# Side-chain substitutions in a minibinder against a DUF1616 domain-containing protein

The target was a DUF1616 domain-containing protein from unclassified Chloroflexota, possibly a single domain of it: MGERFTEFYILGPQGKAEYYPGVLMVGQEGKVILGIVNREQEETSYRVEVEIAAEKVKLKVGDEERDTVEVELAPEEKWEREVGFVPQKVGKEQKVEFLLYKGVITEPYLKLHLWVDVE

The starting design was a 63-residue minibinder: MKKVKVKNIDDAEFLSEEIKKAVKEFKEKRGSLPFPIAVNRKGNIYTFEFEEDGDIIITIEKV

Predicted starting complex, target first:
Amino acid sequence: MGERFTEFYILGPQGKAEYYPGVLMVGQEGKVILGIVNREQEETSYRVEVEIAAEKVKLKVGDEERDTVEVELAPEEKWEREVGFVPQKVGKEQKVEFLLYKGVITEPYLKLHLWVDVE
Amino acid sequence: MKKVKVKNIDDAEFLSEEIKKAVKEFKEKRGSLPFPIAVNRKGNIYTFEFEEDGDIIITIEKV
Repeated sequence: MGERFTEFYILGPQGKAEYYPGVLMVGQEGKVILGIVNREQEETSYRVEVEIAAEKVKLKVGDEERDTVEVELAPEEKWEREVGFVPQKVGKEQKVEFLLYKGVITEPYLKLHLWVDVE
Repeated sequence: MKKVKVKNIDDAEFLSEEIKKAVKEFKEKRGSLPFPIAVNRKGNIYTFEFEEDGDIIITIEKV
């Protein structure tokens, strides 16, 4: 009966179900906490990318800006990390997508999104 | 893409008990306000959104 799956989730910047970025100015960092839980019952490599309005953007993690965040998780291991993104264009209802890839798979394994207005 | 609305995650009989447990633990620890959580199981992607009235919207995508 052992189910094999990955959990992927987004929290507001204080680890609570509130204060998701909703309105940002161009150049203003939006922050969320991303979570990954490995329920695949084996050591699993994950990669995260972010797109805003279907364009790839850099992720801010700690003091670094990266094109991707890569993590390897043991079975049942949880990764939870603050991630920043910076919108580049003015526009309402911009889709901020968080794309999770598993292993060498080139298509998103999981996708989540937020909607932001950028002023 | 299919959407299913349930008042309790246990009413989603198409989900395994392990996935139901994960969703319940997430809601319990992180709150009931709408925020996305998703799981992938054998190419079926389930996304869970919690509404303010306690209803759960489950989006199902097959990959």

The site centred on the target strand running from Phe5 to Leu11, flanked by strand residues Tyr109 to Leu112 and by loops bearing Glu3, Ala17 and Tyr20. The binder's second strand paired with the target backbone at Thr6 and Phe8, while its first helix lay over target Phe5, Tyr9 and Leu11.

All structures and binding effects described here were inferred by computation, and none was observed experimentally. Each variant was built on, and compared with, the best design available at that point, termed the parent.

## 1. Leucine 33 to glycine

Changing binder leucine 33 to glycine raised computed binding. In the loop after the first helix, leucine had rested against target Ala17, whereas glycine formed a backbone hydrogen bond with it. Binder Phe26 also reached Ala17, and binder Glu18 met target Phe5. A flexible residue without a side chain probably let the loop settle closer to the target. This variant became the parent.

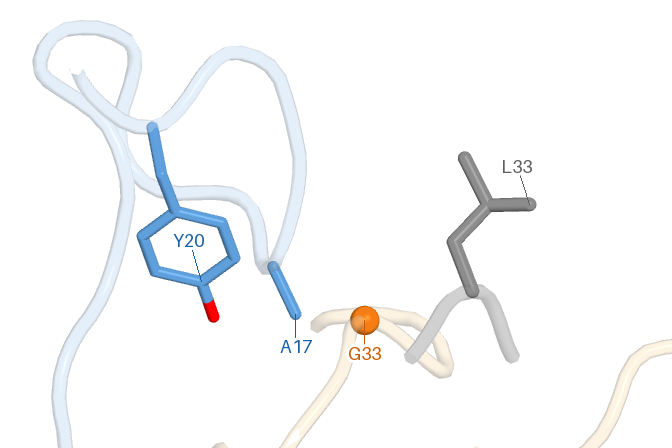
Leucine 33 to glycine near target Ala17 and Tyr20, with the old side chain in gray, the new in orange and target residues in blue. These views use one predicted model apiece and draw its polar contacts as dashes; the discussion ignores those that don't recur across predictions.

## 2. Arginine 30 to leucine

The substitution of arginine 30 to leucine, in the first helix, underperformed in silico. Arginine had packed against target Leu11, hydrogen-bonded to the backbone at Gly15 and Ala17, and formed a salt bridge with Glu80, despite the nearby positive charge of Lys78. Leucine retained only the Leu11 contact, and binder Lys29 lost its backbone bond to target Lys16. Hydrophobic contact alone seemed insufficient here, and arginine was kept.

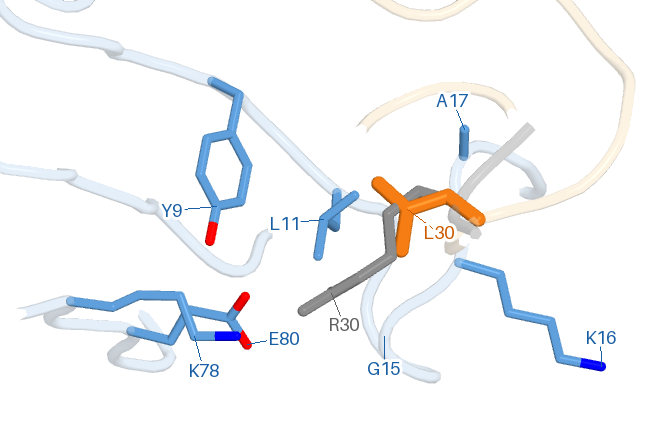
Arginine 30 to leucine, with target Leu11, Gly15, Ala17, Lys78 and Glu80.

## 3. Phenylalanine 26 to methionine

For phenylalanine 26 to methionine, also in the first helix, the predicted effect was negative. The ring had spanned target Tyr9, Leu11 and Ala17, but methionine reached only Tyr9. Although the binder's second strand gained some packing, hydrogen bonds to target Thr6, Gly15 and Lys16 disappeared. A slender, flexible chain apparently filled this hydrophobic patch less well, and the parent was unchanged.

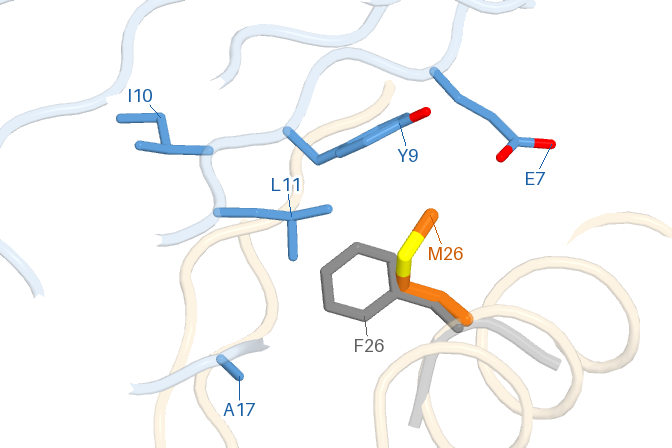
Phenylalanine 26 to methionine beside target Tyr9, Leu11 and Ala17.

## 4. Phenylalanine 26 to tryptophan

Computed binding went down with phenylalanine 26 to tryptophan. The larger ring kept target Tyr9 and Ala17 but lost Leu11, and the backbone bonds to target Thr6 and Lys16 were again absent. Both replacements had thus given up Leu11, suggesting that the particular shape of phenylalanine mattered more than aromaticity or bulk. Phe26 was retained.

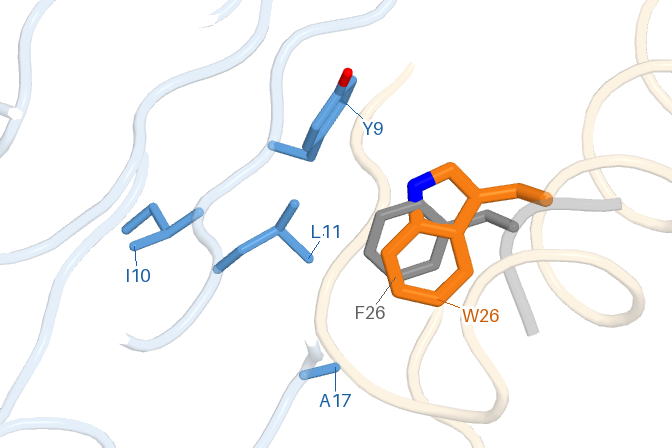
Phenylalanine 26 to tryptophan against target Tyr9, Ile10, Leu11 and Ala17.

## 5. Lysine 29 to aspartate, serine 32 to tryptophan and alanine 38 to lysine

Together, lysine 29 to aspartate, serine 32 to tryptophan and alanine 38 to lysine were predicted to be highly damaging. Helix position 29 kept its backbone bond to target Lys16, and loop position 32 still only grazed Ala17. In the second strand, Lys38 preserved alanine's contacts with target Phe8 and Leu112, adding packing and a hydrogen bond to the backbone at Lys111. These contacts did not explain the decline, nor could any one substitution be blamed. All three were discarded.

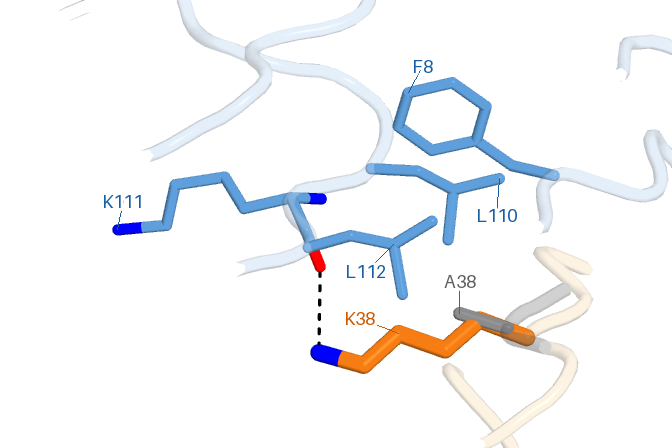
Alanine 38 to lysine among target Phe8, Leu110, Lys111 and Leu112.

## 6. Arginine 30 to methionine

Arginine 30 to methionine lowered computed binding. Like leucine, methionine touched target Leu11 but gave up the bonds to Gly15 and Ala17 and the salt bridge with Glu80. Binder Lys29 lost its bond to target Lys16 and came near the similarly charged Lys78. A longer nonpolar chain therefore seemed no remedy for the missing guanidinium group, and Arg30 stayed.

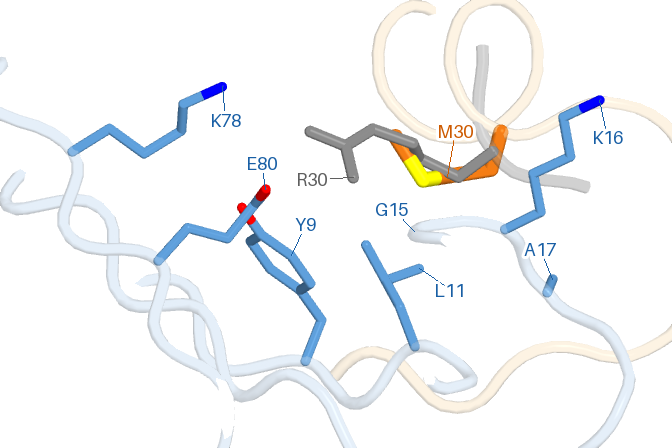
Arginine 30 to methionine, with target Leu11, Gly15, Ala17, Lys78 and Glu80.

## 7. Glutamate 18 to aspartate

Glutamate 18 to aspartate was predicted to be tolerated, with essentially no change. The shorter helix side chain still touched target Phe5 and hydrogen-bonded to the backbone of Glu3. It no longer packed against Gly2 and Glu3, but also avoided the latter's negative charge, so the two effects may have cancelled. The parent kept glutamate.

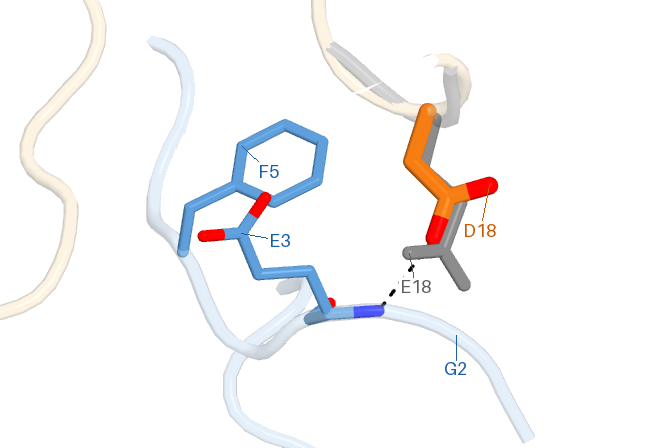
Glutamate 18 to aspartate near target Gly2, Glu3 and Phe5.

## 8. Alanine 22 to arginine

The variant carrying alanine 22 to arginine outperformed the parent in silico. From the first helix, alanine had scarcely reached target Phe5 and Glu7, whereas arginine packed against both and against Arg39. Binder Pro36 also gained target Ile10 and Tyr20, although Phe26 and Val39 of the binder lost some packing. The reach of arginine plausibly outweighed its proximity to the positive charge of target Arg39. This became the new parent.

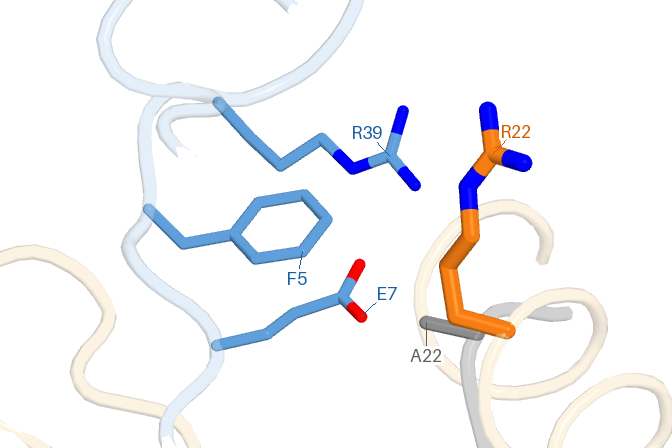
Alanine 22 to arginine beside target Phe5, Glu7 and Arg39.

## 9. Proline 34 to methionine

The predicted effect of proline 34 to methionine was negative. Both residues made only marginal contact with target Ala17 and Tyr20, so the interface offered no explanation. Proline may have helped by restraining the loop leading into the second strand, and it was retained.

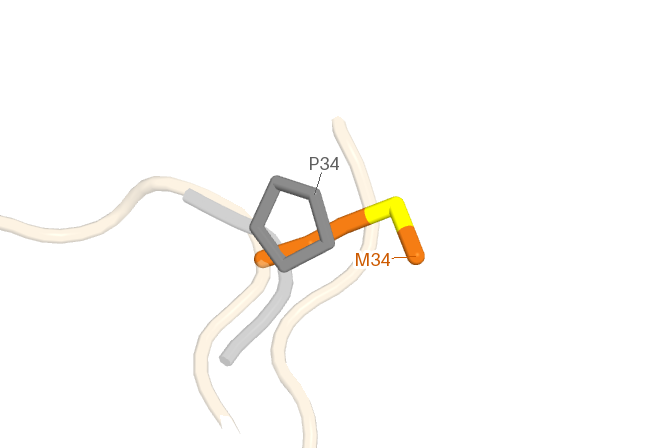
Proline 34 to methionine, with no target residue close enough to be drawn.

## 10. Glycine 33 to phenylalanine

With glycine 33 to phenylalanine, computed binding fell sharply. Glycine only brushed target Ala17 in this parent, and the ring did no more, while binder Pro36 lost its packing against target Ile10. Since glycine had now outperformed both leucine and phenylalanine, the loop probably needed conformational freedom or space that bulky residues denied it. Gly33 remained.

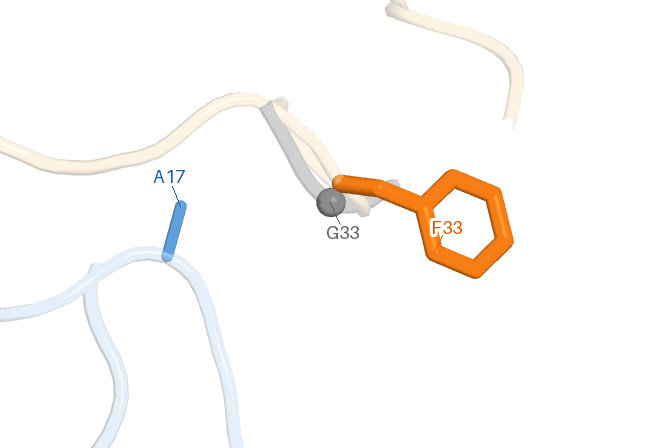
Glycine 33 to phenylalanine next to target Ala17.

## 11. Phenylalanine 35 to tyrosine and isoleucine 45 to alanine

The pairing of phenylalanine 35 to tyrosine with isoleucine 45 to alanine was predicted to be advantageous. In the second strand, the ring at position 35 moved from target Ala17 to His113. In the third, alanine largely gave up isoleucine's contact with target Leu110. Binder Gly33 regained its backbone bond to Ala17, Pro34 met target Tyr20, and Asn40 hydrogen-bonded to target Tyr109, though Pro36 lost packing. The added hydrogen bonds may have accounted for the gain, but the two substitutions were not tested separately. Both were carried forward.

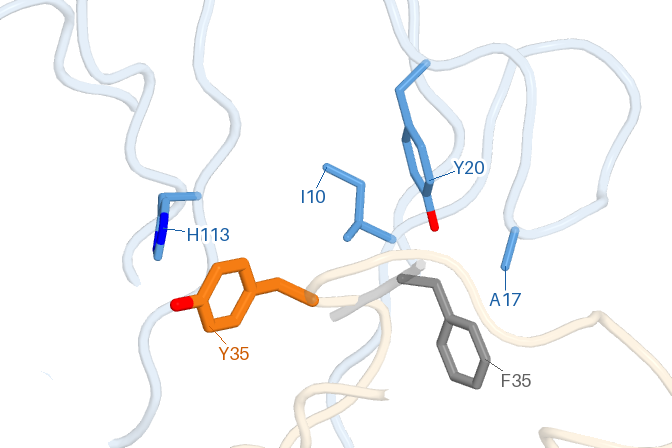
Phenylalanine 35 to tyrosine, with target Ile10, Ala17, Tyr20 and His113.

## 12. Proline 36 to isoleucine, lysine 42 to aspartate and asparagine 44 to lysine

Computed binding went up when proline 36 to isoleucine was combined with lysine 42 to aspartate and asparagine 44 to lysine. The binder also shifted on the target. Pro36 had made a backbone bond to target Ile10, whereas Ile36 bonded to Phe8 and packed against Phe8, Leu110 and Leu112. Neither loop residue Asp42 nor strand residue Lys44 made steady target contact.

In the new position, binder Gly33 hydrogen-bonded to target Tyr20, Tyr35 hydrogen-bonded to target Glu7, and Pro34 rested on target Leu112, while the helix lost some packing around target Glu3, Phe5 and Glu7. Isoleucine favors strands and, unlike proline, has a backbone amide hydrogen to donate. That made it a plausible contributor, though its effect was not isolated. All three substitutions entered the parent.

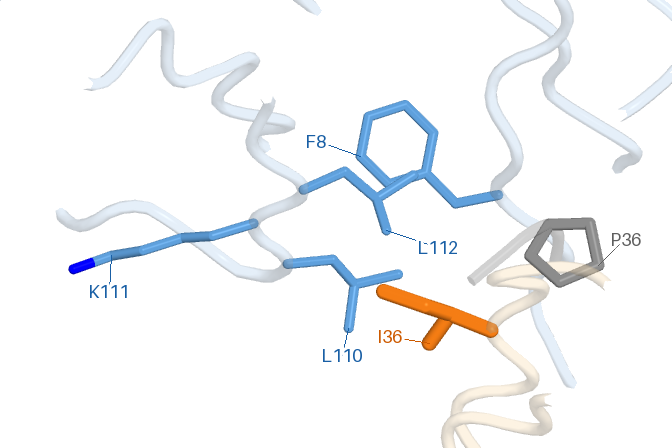
Proline 36 to isoleucine, with the old binder laid onto the new pose beside target Phe8, Leu110, Lys111 and Leu112.

## 13. Isoleucine 19 to leucine and alanine 45 to valine

The variant combining isoleucine 19 to leucine and alanine 45 to valine underperformed severely in silico. Both positions had barely reached the target, and both now packed against it, helix residue Leu19 at Glu3 and Phe5, and Val45 at Leu110. However, binder Gly33 lost its bond to target Tyr20, and binder Val63 left target Tyr109. The new packing may have displaced more useful contacts or disturbed the binder's core. Neither substitution was kept.

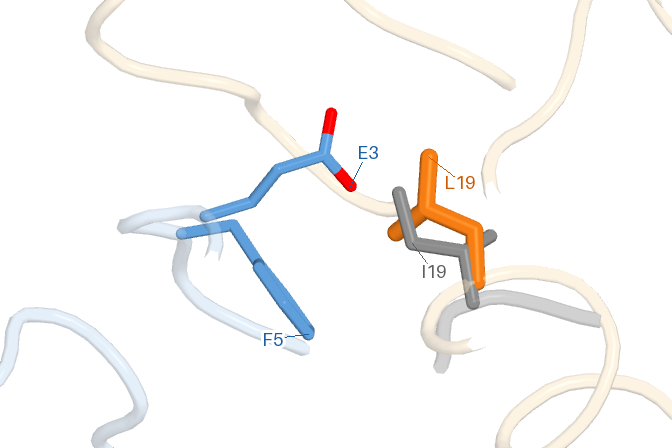
Isoleucine 19 to leucine near target Glu3 and Phe5.

## 14. Arginine 22 to tyrosine

Arginine 22 to tyrosine had a strongly negative predicted effect. Tyrosine preserved the contact with target Phe5 and replaced the like-charge approach to Arg39 with packing and a hydrogen bond. Elsewhere, however, binder Gly33, Pro34 and Asn40 lost their respective contacts with target Tyr20, Leu112 and Glu40. The rigid ring may have improved its own surroundings at the expense of the overall fit. Arginine was retained.

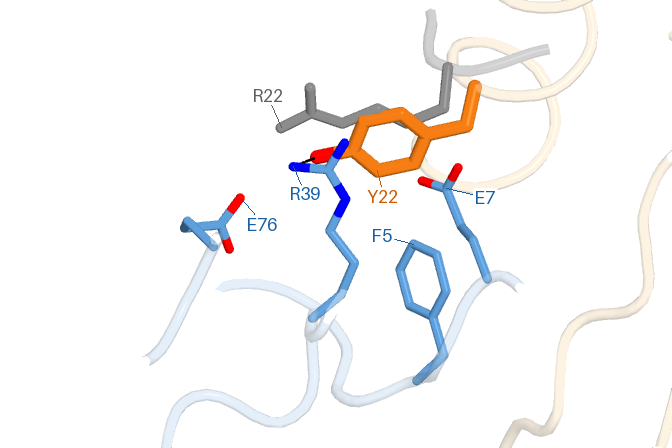
Arginine 22 to tyrosine among target Phe5, Glu7, Arg39 and Glu76.

## 15. Serine 16 to leucine and arginine 22 to lysine

Serine 16 to leucine, made with arginine 22 to lysine, reduced computed binding substantially. In the loop before the first helix, leucine traded serine's hydrogen bond to target Glu3 for packing. Lysine lay against target Phe5 and Arg39 and remained close to the latter's charge. The loop contacts with target Tyr20 and Leu112 were again lost. Positive charge at position 22 did not by itself protect the predicted interface, but either substitution could have been responsible, and both were dropped.

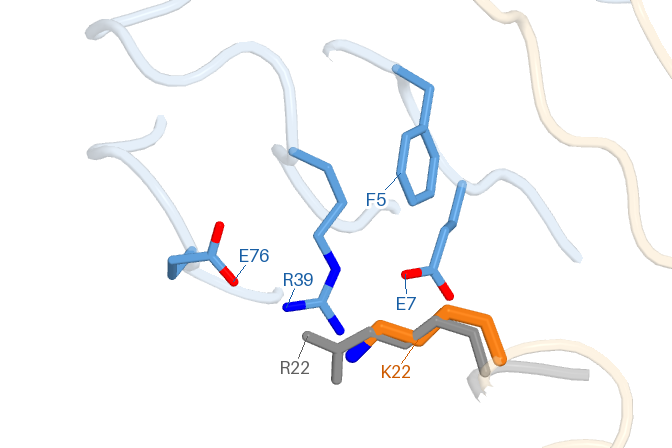
Arginine 22 to lysine, with target Phe5, Glu7, Arg39 and Glu76.

## 16. Arginine 30 to lysine and alanine 38 to glutamine

Arginine 30 to lysine together with alanine 38 to glutamine was predicted to be very damaging. Lysine kept the contacts with target Leu11, Ala17 and Glu80 but lost the hydrogen bond to Gly15, as leucine and methionine had. Glutamine reproduced alanine's backbone bond to target Thr6 and its packing against Tyr109 and Leu110, and the helix even gained some packing. The missing Gly15 bond or crowding at position 38 may have contributed, but the contacts did not readily explain so large a decline. The parent stood.

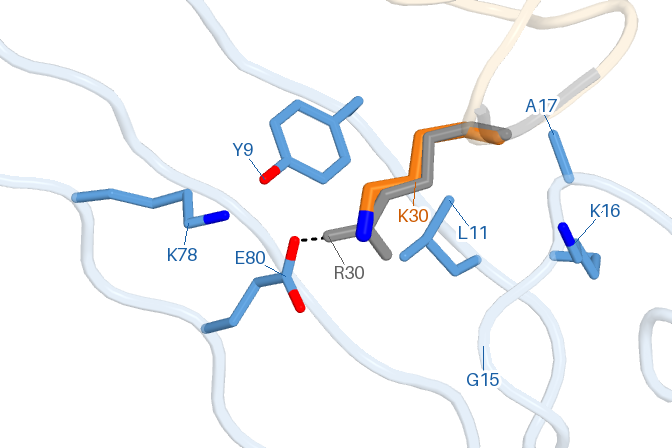
Arginine 30 to lysine, with target Leu11, Gly15, Ala17, Lys78 and Glu80.

## The final design and the preferences of the site

The best design was variant 12, which far outperformed the starting design in silico and had a confidently predicted interface. It carried Arg22, Gly33, Tyr35, Ile36, Asp42, Lys44 and Ala45 in place of the original residues.

Its sequence was: MKKVKVKNIDDAEFLSEEIKKRVKEFKEKRGSGPYIIAVNRDGKAYTFEFEEDGDIIITIEKV

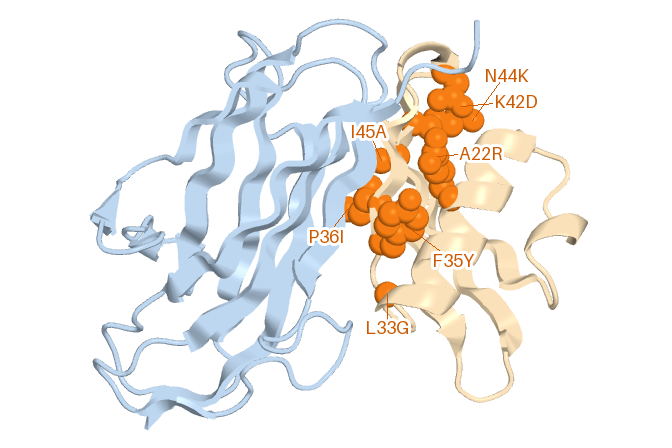
The final complex, with the target in pale blue, the binder in pale orange and side chains that differ from the starting design as orange spheres.

The predictions favored a binder strand paired along the target backbone, with binder Ile36, Ala38 and Asn40 bonded to target Phe8, Thr6 and Arg4. In the best design, a branched hydrophobic side chain at 36 covered target Phe8, Leu110 and Leu112, and the hydroxyl-bearing Tyr35 engaged target Glu7. Small residues at 38 and 45 were also favored, although the evidence for all four positions came from combined substitutions.

On the binder helix, the predictions favored arginine at 22 over target Phe5, phenylalanine at 26 against Tyr9 and Leu11, and arginine at 30 reaching both the Gly15 backbone and Glu80. Either acidic residue served at 18, and the loop after the helix did best with Gly33 and Pro34. The calculations argued against bulk at 33, nonpolar replacements at 30, a slimmer or larger side chain at 26, tyrosine at 22, and local gains in packing that came at the cost of the loop's contacts with target Tyr20 and Leu112.